Q: What is the target, and what is the starting binder?

A: The target is a HicB domain protein from Sutterella, the antitoxin component of a toxin-antitoxin system. The binder is a nanobody.

Q: Here is the target sequence: MFAYRVGFPGWKIAARLGLPLKIRVFVVYDEESKMLVAECNDFQPYLGIVTEGETFEELQKKVEECCELAMEEAFKTATINQSIRPNMTLVAALP

And the starting nanobody: EVQLVESGGGVVQPGGSLRLSCVASRITDDLSQMAWYRQTPGNQRDWLATIPRSGRTNYADSVKGRFTVSRDNAKNTVYLQMNSLRPEDTALYYCRDFYHGYWGQGTLVTVSS

Predicted starting complex, target first:
């Protein structure tokens, strides 16, 4: 299924035209906190996403909430109704 | 209801440092995400950094390496350590409860010789 990458040139135009959007989310397990930590930089400079959850389900919900806020920042409105399809990638490295 | 109060702003020379504080009346422990923003006159607020409870911070490129965000959950406080300050860092600095969208009142930082 085609989806336009957030952060590619013209992604805001693609969103306004109603194309589905996709993001890259990198997930690591943090041994100290016992949490899964997700990071997405595709929305920069509007918002850098970093969030955490105990399960992948909780994490995905929080990532989706962060995406709603990032879209609001990027378009300066809460009325953009877009479908975002995260491409979740687990990365086993810790700092 | 969460109330956020920023402090620590002031006047500093270029190359100087300041540490801002943001005190919250209530932070939910494991689900609380905080962010720092700044605003110059006539412009929209710029995102600077996001810090979840774990402390793994995401920084805007414009401040990476110069600004550090930390938190003290026992004091319900988030800090912004600003080093190597430049005149373009002059702005009103805000903290934000990322999850609930609450904003602080802001603290003014002026970098001038």
């Amino acid at each position: 299924m085609f989806a336009y990458r957030v952060g590619f040139p013209g992604w805001k135009i693609a969103a306004r035209l109603g194309l589905p959007l996709k993001i890259r989310v990198f997930v690591v397990y943090d041994e100290e906190s016992k949490m899964l930590v997700a990071e997405c930089n595709d929305f920069q400079p509007y918002l850098g996403i970093v969030t955490e959850g105990e399960t992948f389900e909780e994490l995905q919900k929080k990532v989706e909430e962060c995406c709603e806020l990032a879209m609001e920042e990027a378009f300066k409105t809460a009325t953009i109704n877009q479908s975002i399809r995260p491409n979740m990638t687990l990365v086993a490295a810790l700092p | 209801e969460v109330q956020l109060v920023e402090s620590g702003g002031g006047v500093v020379q270029p190359g100087g440092s300041l540490r801002l504080s943001c005190v919250a009346s209530r932070i939910t422990d494991d689900l609380s995400q905080m962010a720092w923003y700044r605003q110059t006159p006539g412009n929209q607020r710029d995102w600077l950094a996001t810090i979840p409870r774990s402390g793994r911070t995401n920084y805007a490129d414009s401040v990476k390496g110069r600004f550090t965000v930390s938190r003290d959950n026992a004091k319900n406080t988030v800090y912004l350590q600003m080093n190597s300050l430049r005149p373009e860092d002059t702005a009103l600095y805000y903290c934000r409860d990322f999850y609930h969208g609450y904003w602080g009142q802001g603290t003014l930082v002026t970098v001038s010789s």

Where do they meet?

A: The site spans target strands around Val37 and Val50, a loop including Gln44 to Gly48, and a helical face from Lys62 to Glu73. The binder's CDR2 lies against the strands, and its CDR3 reaches the helix. Numbering is sequential along each chain, with no antibody scheme. All structures and outcomes here are computed, so experiments might show something different.

Q: Each trial makes substitutions in the parent, the best binder so far. Is S54D/N58L predicted to bind more or less avidly than the starting design?

A: Far less avidly, with no reliable placement on the target. In the parent's CDR2, Ser54 hydrogen-bonds to target Glu52, and Asn58 to target Asn41, Gln44 and the Ile49 backbone. Aspartate may repel the glutamate, and leucine's side chain cannot hydrogen-bond, so either could be responsible.

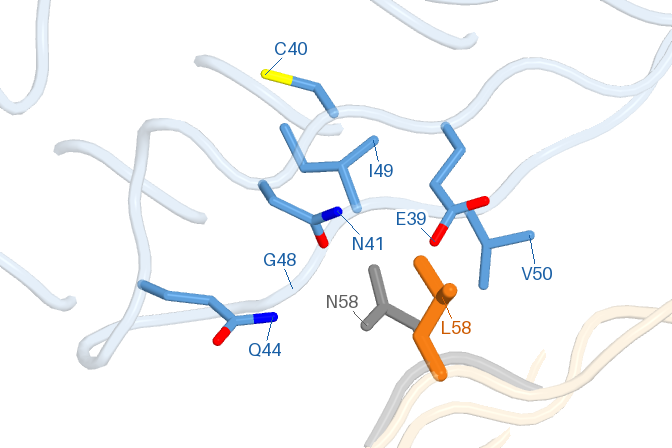
N58L overlaid on the parent's pose near target Asn41, Gln44 and Ile49, with the old side chain gray, the new one orange and target residues blue. The close-ups each come from a single predicted structure, whose polar contacts are dashed; some don't hold up in repeat predictions, and the text doesn't count them.

Q: What is the expected outcome of S54T alone?

A: Likely comparable to the parent, which stays. Threonine retains a hydroxyl and the hydrogen bonds to target Glu52. It also packs against target Ser33 and Met35, to no evident benefit.

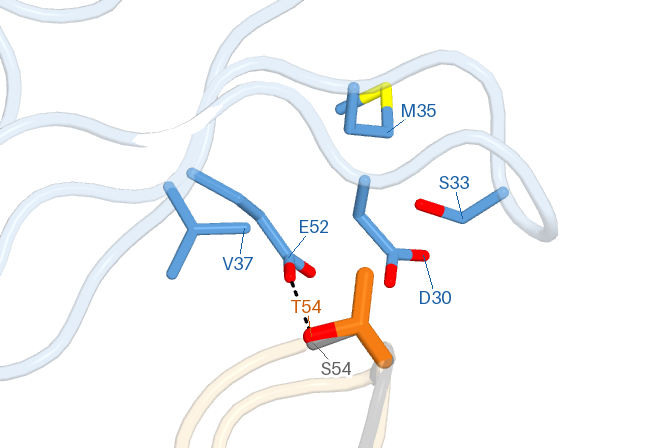
S54T beside target Ser33, Met35 and Glu52.

Q: Does S54T/F98I weaken or strengthen predicted binding?

A: It weakens it, leaving the pose uncertain. The parent's Phe98, in CDR3, rests against target Leu47, Cys66 and Leu69. Since S54T alone is neutral, suspicion falls on isoleucine, whose branch near the backbone may fit this hydrophobic patch poorly.

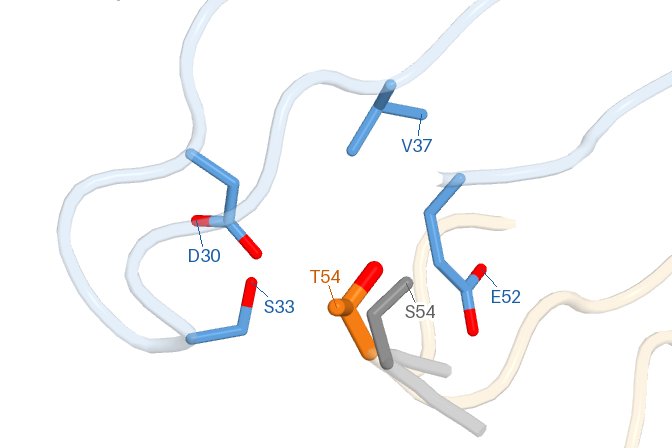
S54T, from S54T/F98I, near target Ser33 and Glu52.

Q: Should R53H/S54L bind more or less avidly?

A: Less avidly, by prediction, and without a dependable pose. Both parent residues hydrogen-bond to target Glu52 through their backbones, and Ser54 adds its hydroxyl. Losing that hydroxyl may matter, but histidine could also disturb the loop.

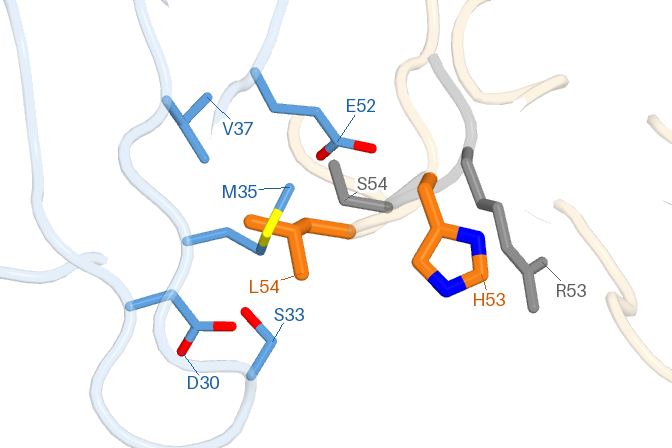
R53H and S54L near target Met35 and Glu52.

Q: What is expected of S32E/T50Q?

A: Likely improved binding, so this becomes the parent. In CDR1, Ser32 has no persistent contact, whereas Glu32 forms a salt bridge with target Lys62. In CDR2, Gln50 keeps threonine's hydrogen bond to the target Gly48 backbone but gives up packing on target Val50. Binder Tyr99 gains packing on target Cys66, while binder Gln33 leaves target Thr51 and Asn58 loses its bond to target Gln44. The charge pair plausibly helps, though the substitutions cannot be credited separately.

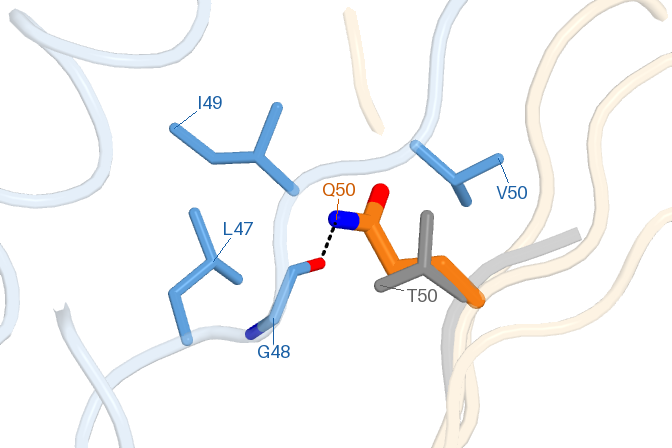
T50Q beside target Gly48 and Val50.

Q: Does N58R weaken or strengthen modelled binding?

A: It weakens it greatly, and no credible pose emerges. The parent's Asn58 packs against target Gly48 and Val50 while hydrogen-bonding to target Asn41 and the Ile49 backbone. Arginine is probably too long to reproduce that close fit.

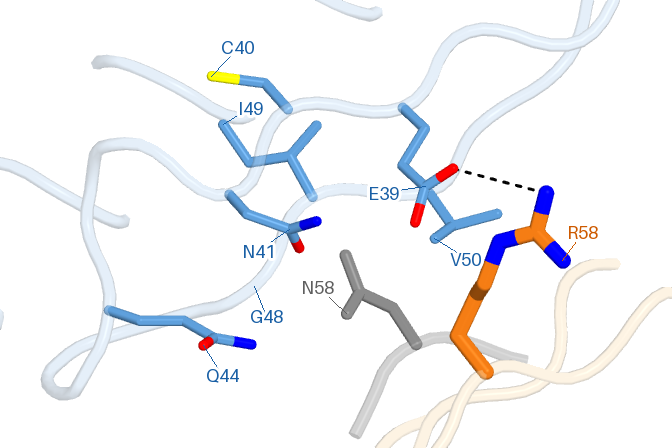
N58R among target Asn41, Gly48, Ile49 and Val50.

Q: Is D29Y/Q50T predicted to bind more or less avidly?

A: Less avidly. Binder position 29 makes no lasting contact as either residue. Thr50 restores packing on target Val50, and the earlier hydrogen bonds of binder Gln33 and Asn58 return. However, the Glu32 salt bridge and Tyr99's packing on target Cys66 disappear, suggesting that position 50 influences how the binder meets the helix.

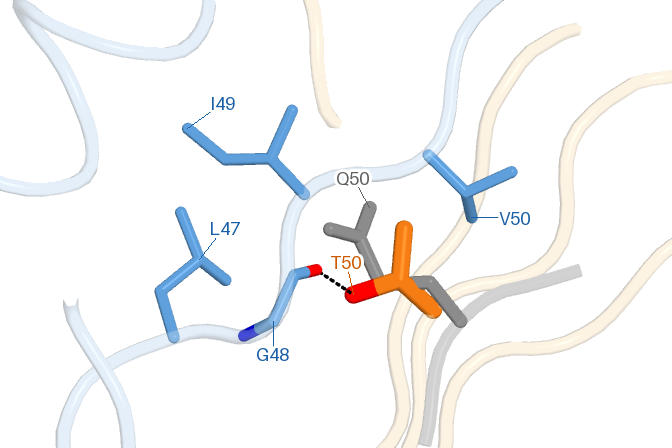
Q50T near target Gly48 and Val50.

Q: What outcome is expected for Q50F?

A: Likely severely impaired binding, with the complex poorly defined. The parent's Gln50 hydrogen-bonds to the target Gly48 backbone. Phenylalanine cannot do so, and its rigid ring may crowd that stretch of the target.

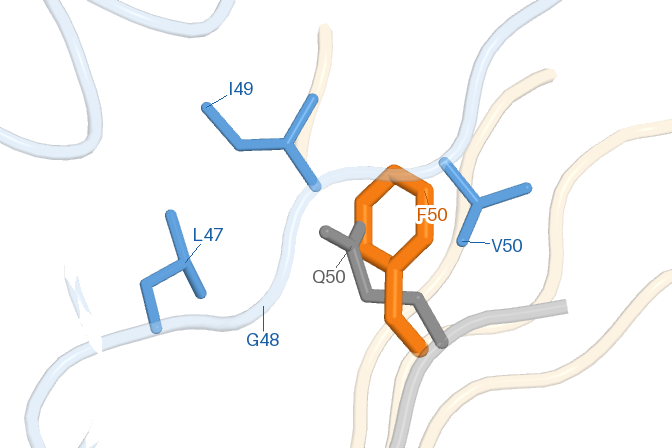
Q50F beside target Leu47 through Val50.

Q: Does P52Q/F98Y weaken or strengthen binding?

A: The prediction is a large weakening, with no trustworthy pose. The parent's Pro52 sits against target Val50, and Phe98 against target Leu47 and Leu69. Both substitutions bring bulk and polarity to hydrophobic contacts, so this trial cannot apportion the loss.

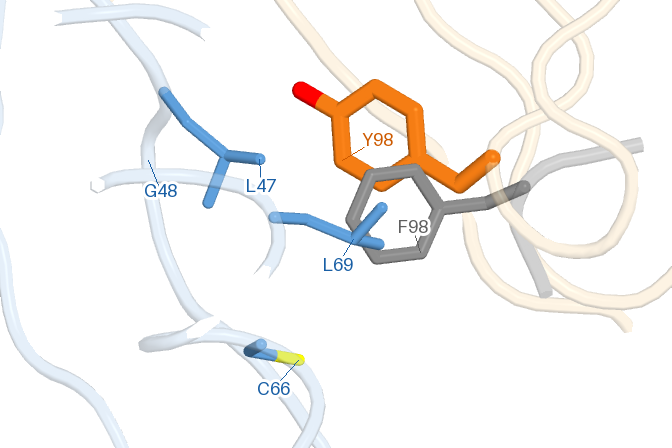
F98Y near target Leu47, Cys66 and Leu69.

Q: Would E32G/Q33L bind more or less avidly?

A: Less avidly, as modelled. Glycine removes the salt bridge to target Lys62. Leu33 trades glutamine's hydrogen bond to the target Val50 backbone for glancing contact with target Val50, Thr51 and Cys66. Binder Gln50 takes over that bond and binder Gln44 gains one to target Lys76, but binder Arg96 loses its salt bridge with target Glu73. The missing charge pairs may outweigh the gains.

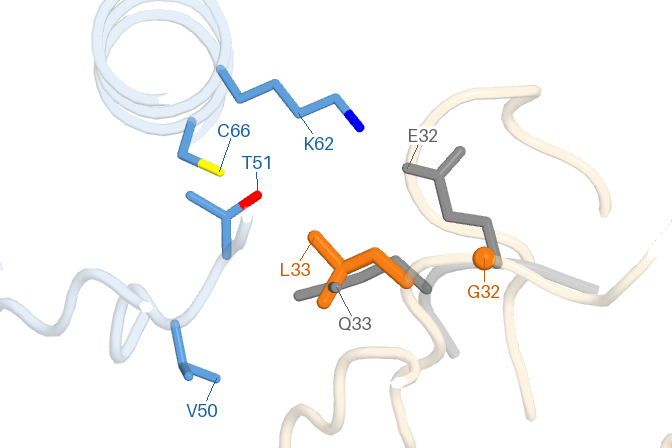
E32G and Q33L near target Val50, Thr51, Lys62 and Cys66.

Q: What is the expected result of P52E/N58Y?

A: Likely much worse binding, without a convincing pose. Replacing the binder's proline puts a negative charge near target Val50 and the acidic target Glu52, while tyrosine puts a large ring in Asn58's hydrogen-bonding niche. Either might be disruptive.

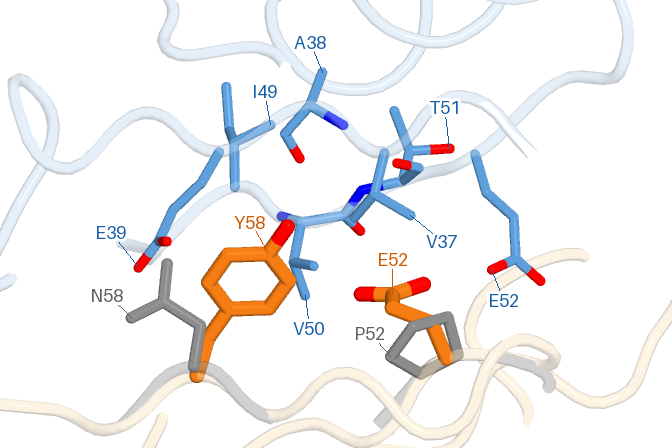
P52E and N58Y overlaid on the parent's pose near target Glu39, Val50 and Glu52.

Q: Does F98L weaken or strengthen predicted binding?

A: Neither; it holds about steady, and the parent stays. Leucine keeps phenylalanine's packing on target Leu47 but not on Leu69. Binder Tyr37 gains a hydrogen bond to target Glu73. Meanwhile, the CDR2 backbone bonds to target Glu52 and Tyr99's bond to target Thr51 go, and binder Glu32 approaches the like-charged target Glu52. These contacts do not readily explain the even result.

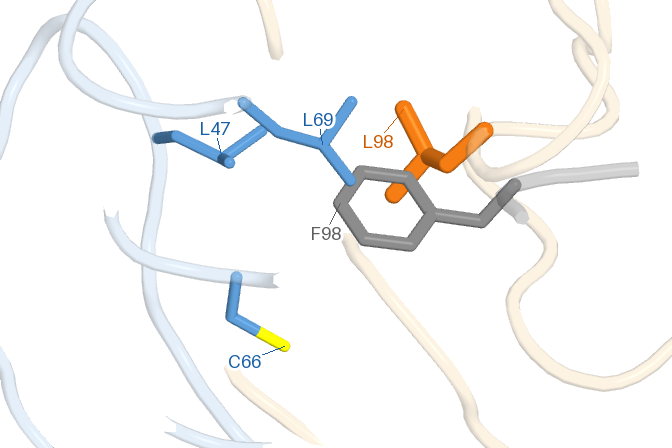
F98L beside target Leu47, Cys66 and Leu69.

Q: Is P52Q alone predicted to bind more or less avidly?

A: Far less avidly, with no clear docking position. Compact proline packs against target Val50, where glutamine may be too long. This substitution could account for the whole P52Q/F98Y result, so tyrosine at binder position 98 remains unjudged.

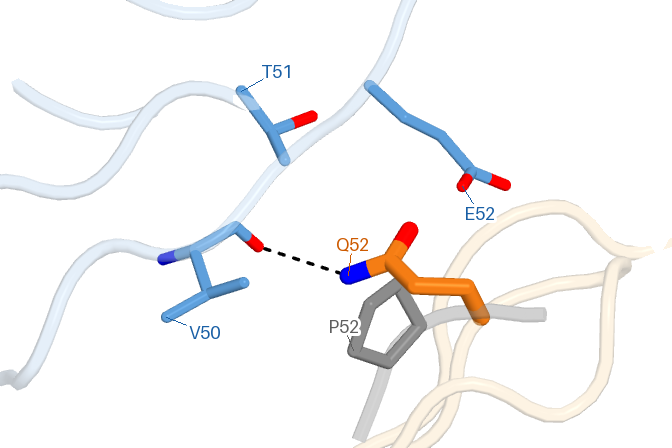
P52Q near target Val50, Thr51 and Glu52.

Q: What is expected from Q50H/Y99K?

A: Likely greatly impaired binding, and the pose is unresolved. Histidine may not reproduce Gln50's bond to the target Gly48 backbone. Lysine removes the ring and hydroxyl with which Tyr99 packs on target Glu65 and Cys66 and hydrogen-bonds to target Thr51. The effects cannot be separated.

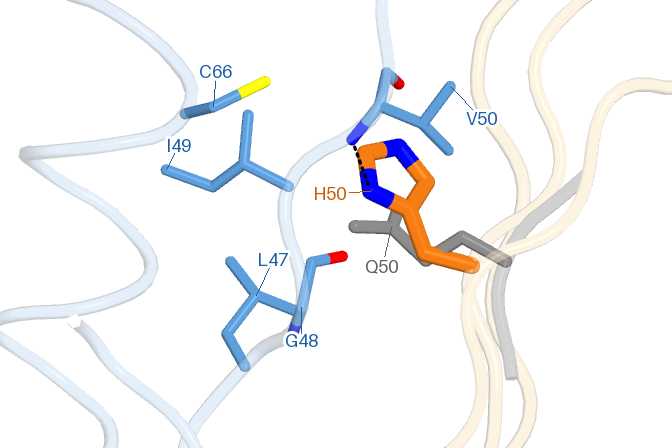
Q50H near target Gly48, Val50 and Cys66.

Q: Does Q33L/R56Y weaken or strengthen binding?

A: It strengthens predicted binding and becomes the parent. Tyr56, in CDR2, packs on target Val37 as arginine does, and Leu33 only grazes the target. Binder Gln50 switches from target Gly48 to the Val50 backbone bond vacated by Gln33, and packs on that valine too. Binder Tyr37 gains a hydrogen bond to target Glu73. This rearrangement may explain the gain. Leu33 also appears in E32G/Q33L, which hints that losing Glu32 is the trouble there.

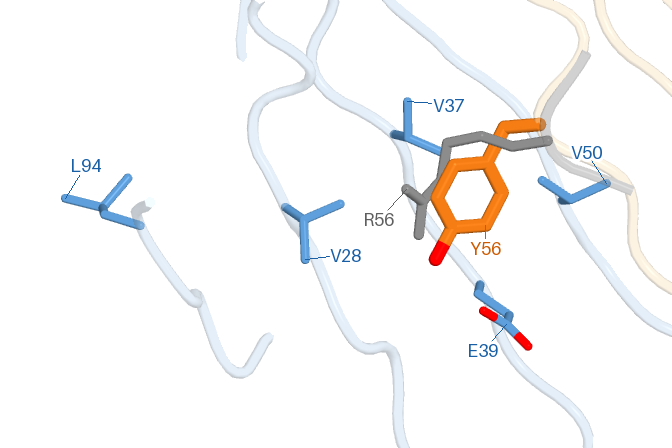
R56Y near target Val28, Val37 and Glu39.

Q: Should Q50T/Y56R bind more or less avidly?

A: Less avidly, according to the prediction. Thr50 still packs on target Val50, but bonds to the target Gly48 backbone instead. Arg56 keeps contact with target Val37 and adds a salt bridge to target Asp30. Binder Asn58 trades a bond to target Gly48 for one to target Gln44, binder Asp61 loses its backbone bond to that glutamine, and Tyr99 leaves target Cys66. The salt bridge apparently cannot make up for this.

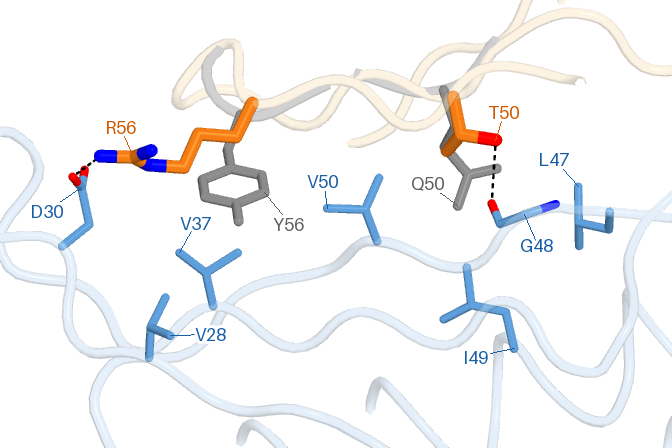
Q50T and Y56R with target Asp30, Val37, Gly48 and Val50.

Q: What is the expected outcome of Q50T by itself?

A: Likely far worse binding than the parent's. The hydrogen bond again moves from target Val50 to Gly48, binder Asn58 and Asp61 change as before, and binder Tyr37 loses its bond to target Glu73. Glutamine's longer reach seems to support the wider interface. The drop is larger than with Q50T/Y56R, so tyrosine is not necessarily preferable to arginine at position 56 in every setting.

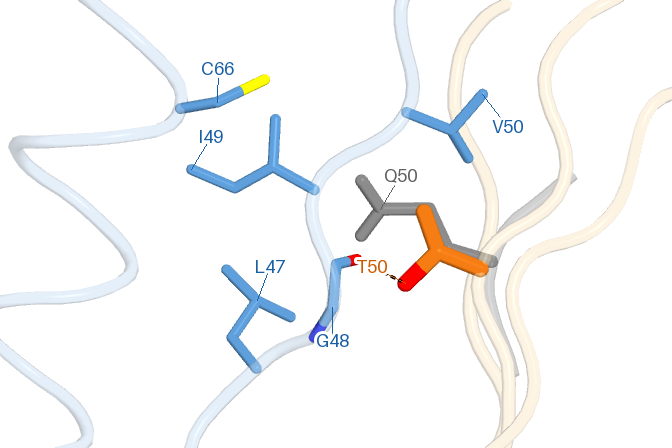
Q50T beside target Gly48, Ile49 and Val50.

Q: Does P52T weaken or strengthen modelled binding?

A: It strengthens it, and this becomes the parent. Threonine retains proline's packing on target Val50 and Glu52, adds target Thr51, and hydrogen-bonds to target Glu52. Binder Tyr56 now packs on target Asp30 and hydrogen-bonds to it and to target Ser33. Binder Arg53 loses its backbone bond to target Glu52, and Asn58 its packing on target Glu39. Threonine probably supplies a polar group without the length of glutamine or glutamate.

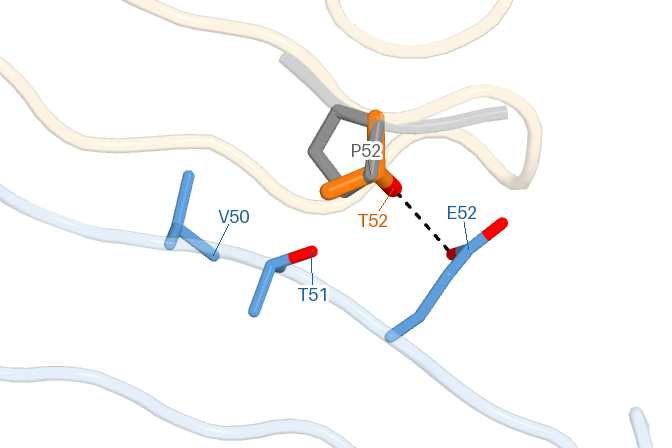
P52T against target Val50, Thr51 and Glu52.

Q: On this parent, is F98L predicted to bind more or less avidly?

A: About equally avidly, so Phe98 stays. Leucine only brushes target Leu47 and Leu69, where phenylalanine packs against both. Binder Trp47 gains packing on target Gln44, and Gln50 a bond to the target Gly48 backbone, which may compensate.

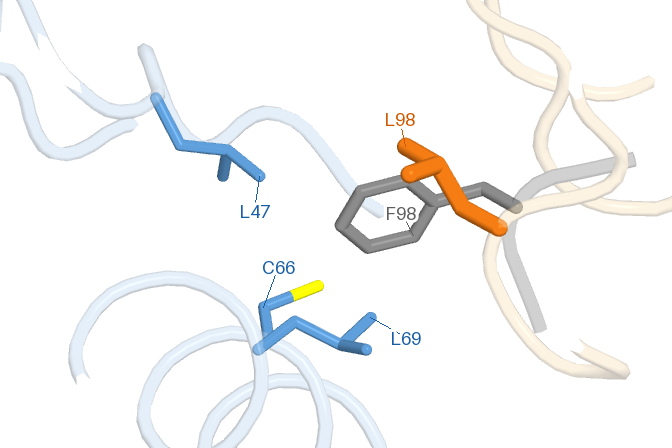
F98L near target Leu47 and Leu69.

Q: Which design comes out best overall?

A: The one carrying S32E/Q33L/T50Q/P52T/R56Y. Its predicted binding is far better than the starting design's, and its interface is modelled with confidence.

Its sequence is: EVQLVESGGGVVQPGGSLRLSCVASRITDDLELMAWYRQTPGNQRDWLAQITRSGYTNYADSVKGRFTVSRDNAKNTVYLQMNSLRPEDTALYYCRDFYHGYWGQGTLVTVSS

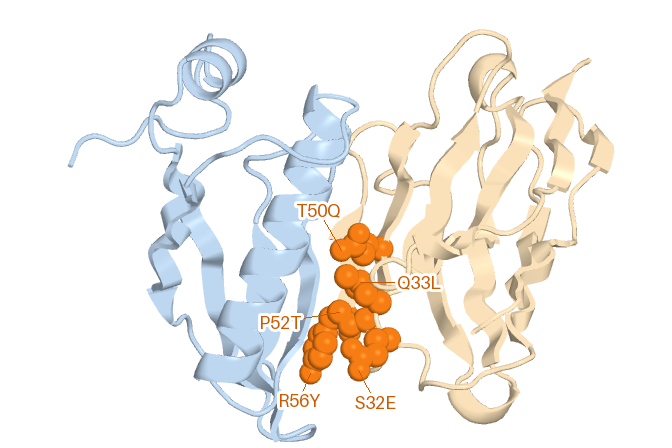
The whole final complex, with the target pale blue, the binder pale orange and side chains that differ from the start as orange spheres.

Q: What does this target want from a binder?

A: The predictions favor compact or flexible polar side chains in CDR2, along the target stretch from Gly48 to Glu52. Binder Gln50 reaches the target Val50 backbone, Thr52 and Ser54 hydrogen-bond to target Glu52, and Asn58 fits by target Asn41 and Ile49. Threonine also serves at position 54. Binder Tyr56 meets target Asp30, Ser33 and Val37, though its advantage, like Leu33's, is never isolated.

At the helix, the favored design pairs opposite charges, binder Glu32 with target Lys62 and binder Arg96 with target Glu73, which binder Tyr37 also hydrogen-bonds. Binder Tyr99 links target Thr51 and Cys66. Binder position 98 takes phenylalanine or leucine by target Leu47 and Leu69, while framework Trp47 covers target Leu47 and Gly48.

The clearest things to avoid, by prediction, are threonine or phenylalanine at binder position 50, glutamine at 52 and arginine at 58. Isoleucine at 98 is also suspect. Acidic residues near target Glu52, leucine at binder position 54 and removal of binder Glu32 or Tyr99 look unfavorable too, but that evidence comes only from paired substitutions.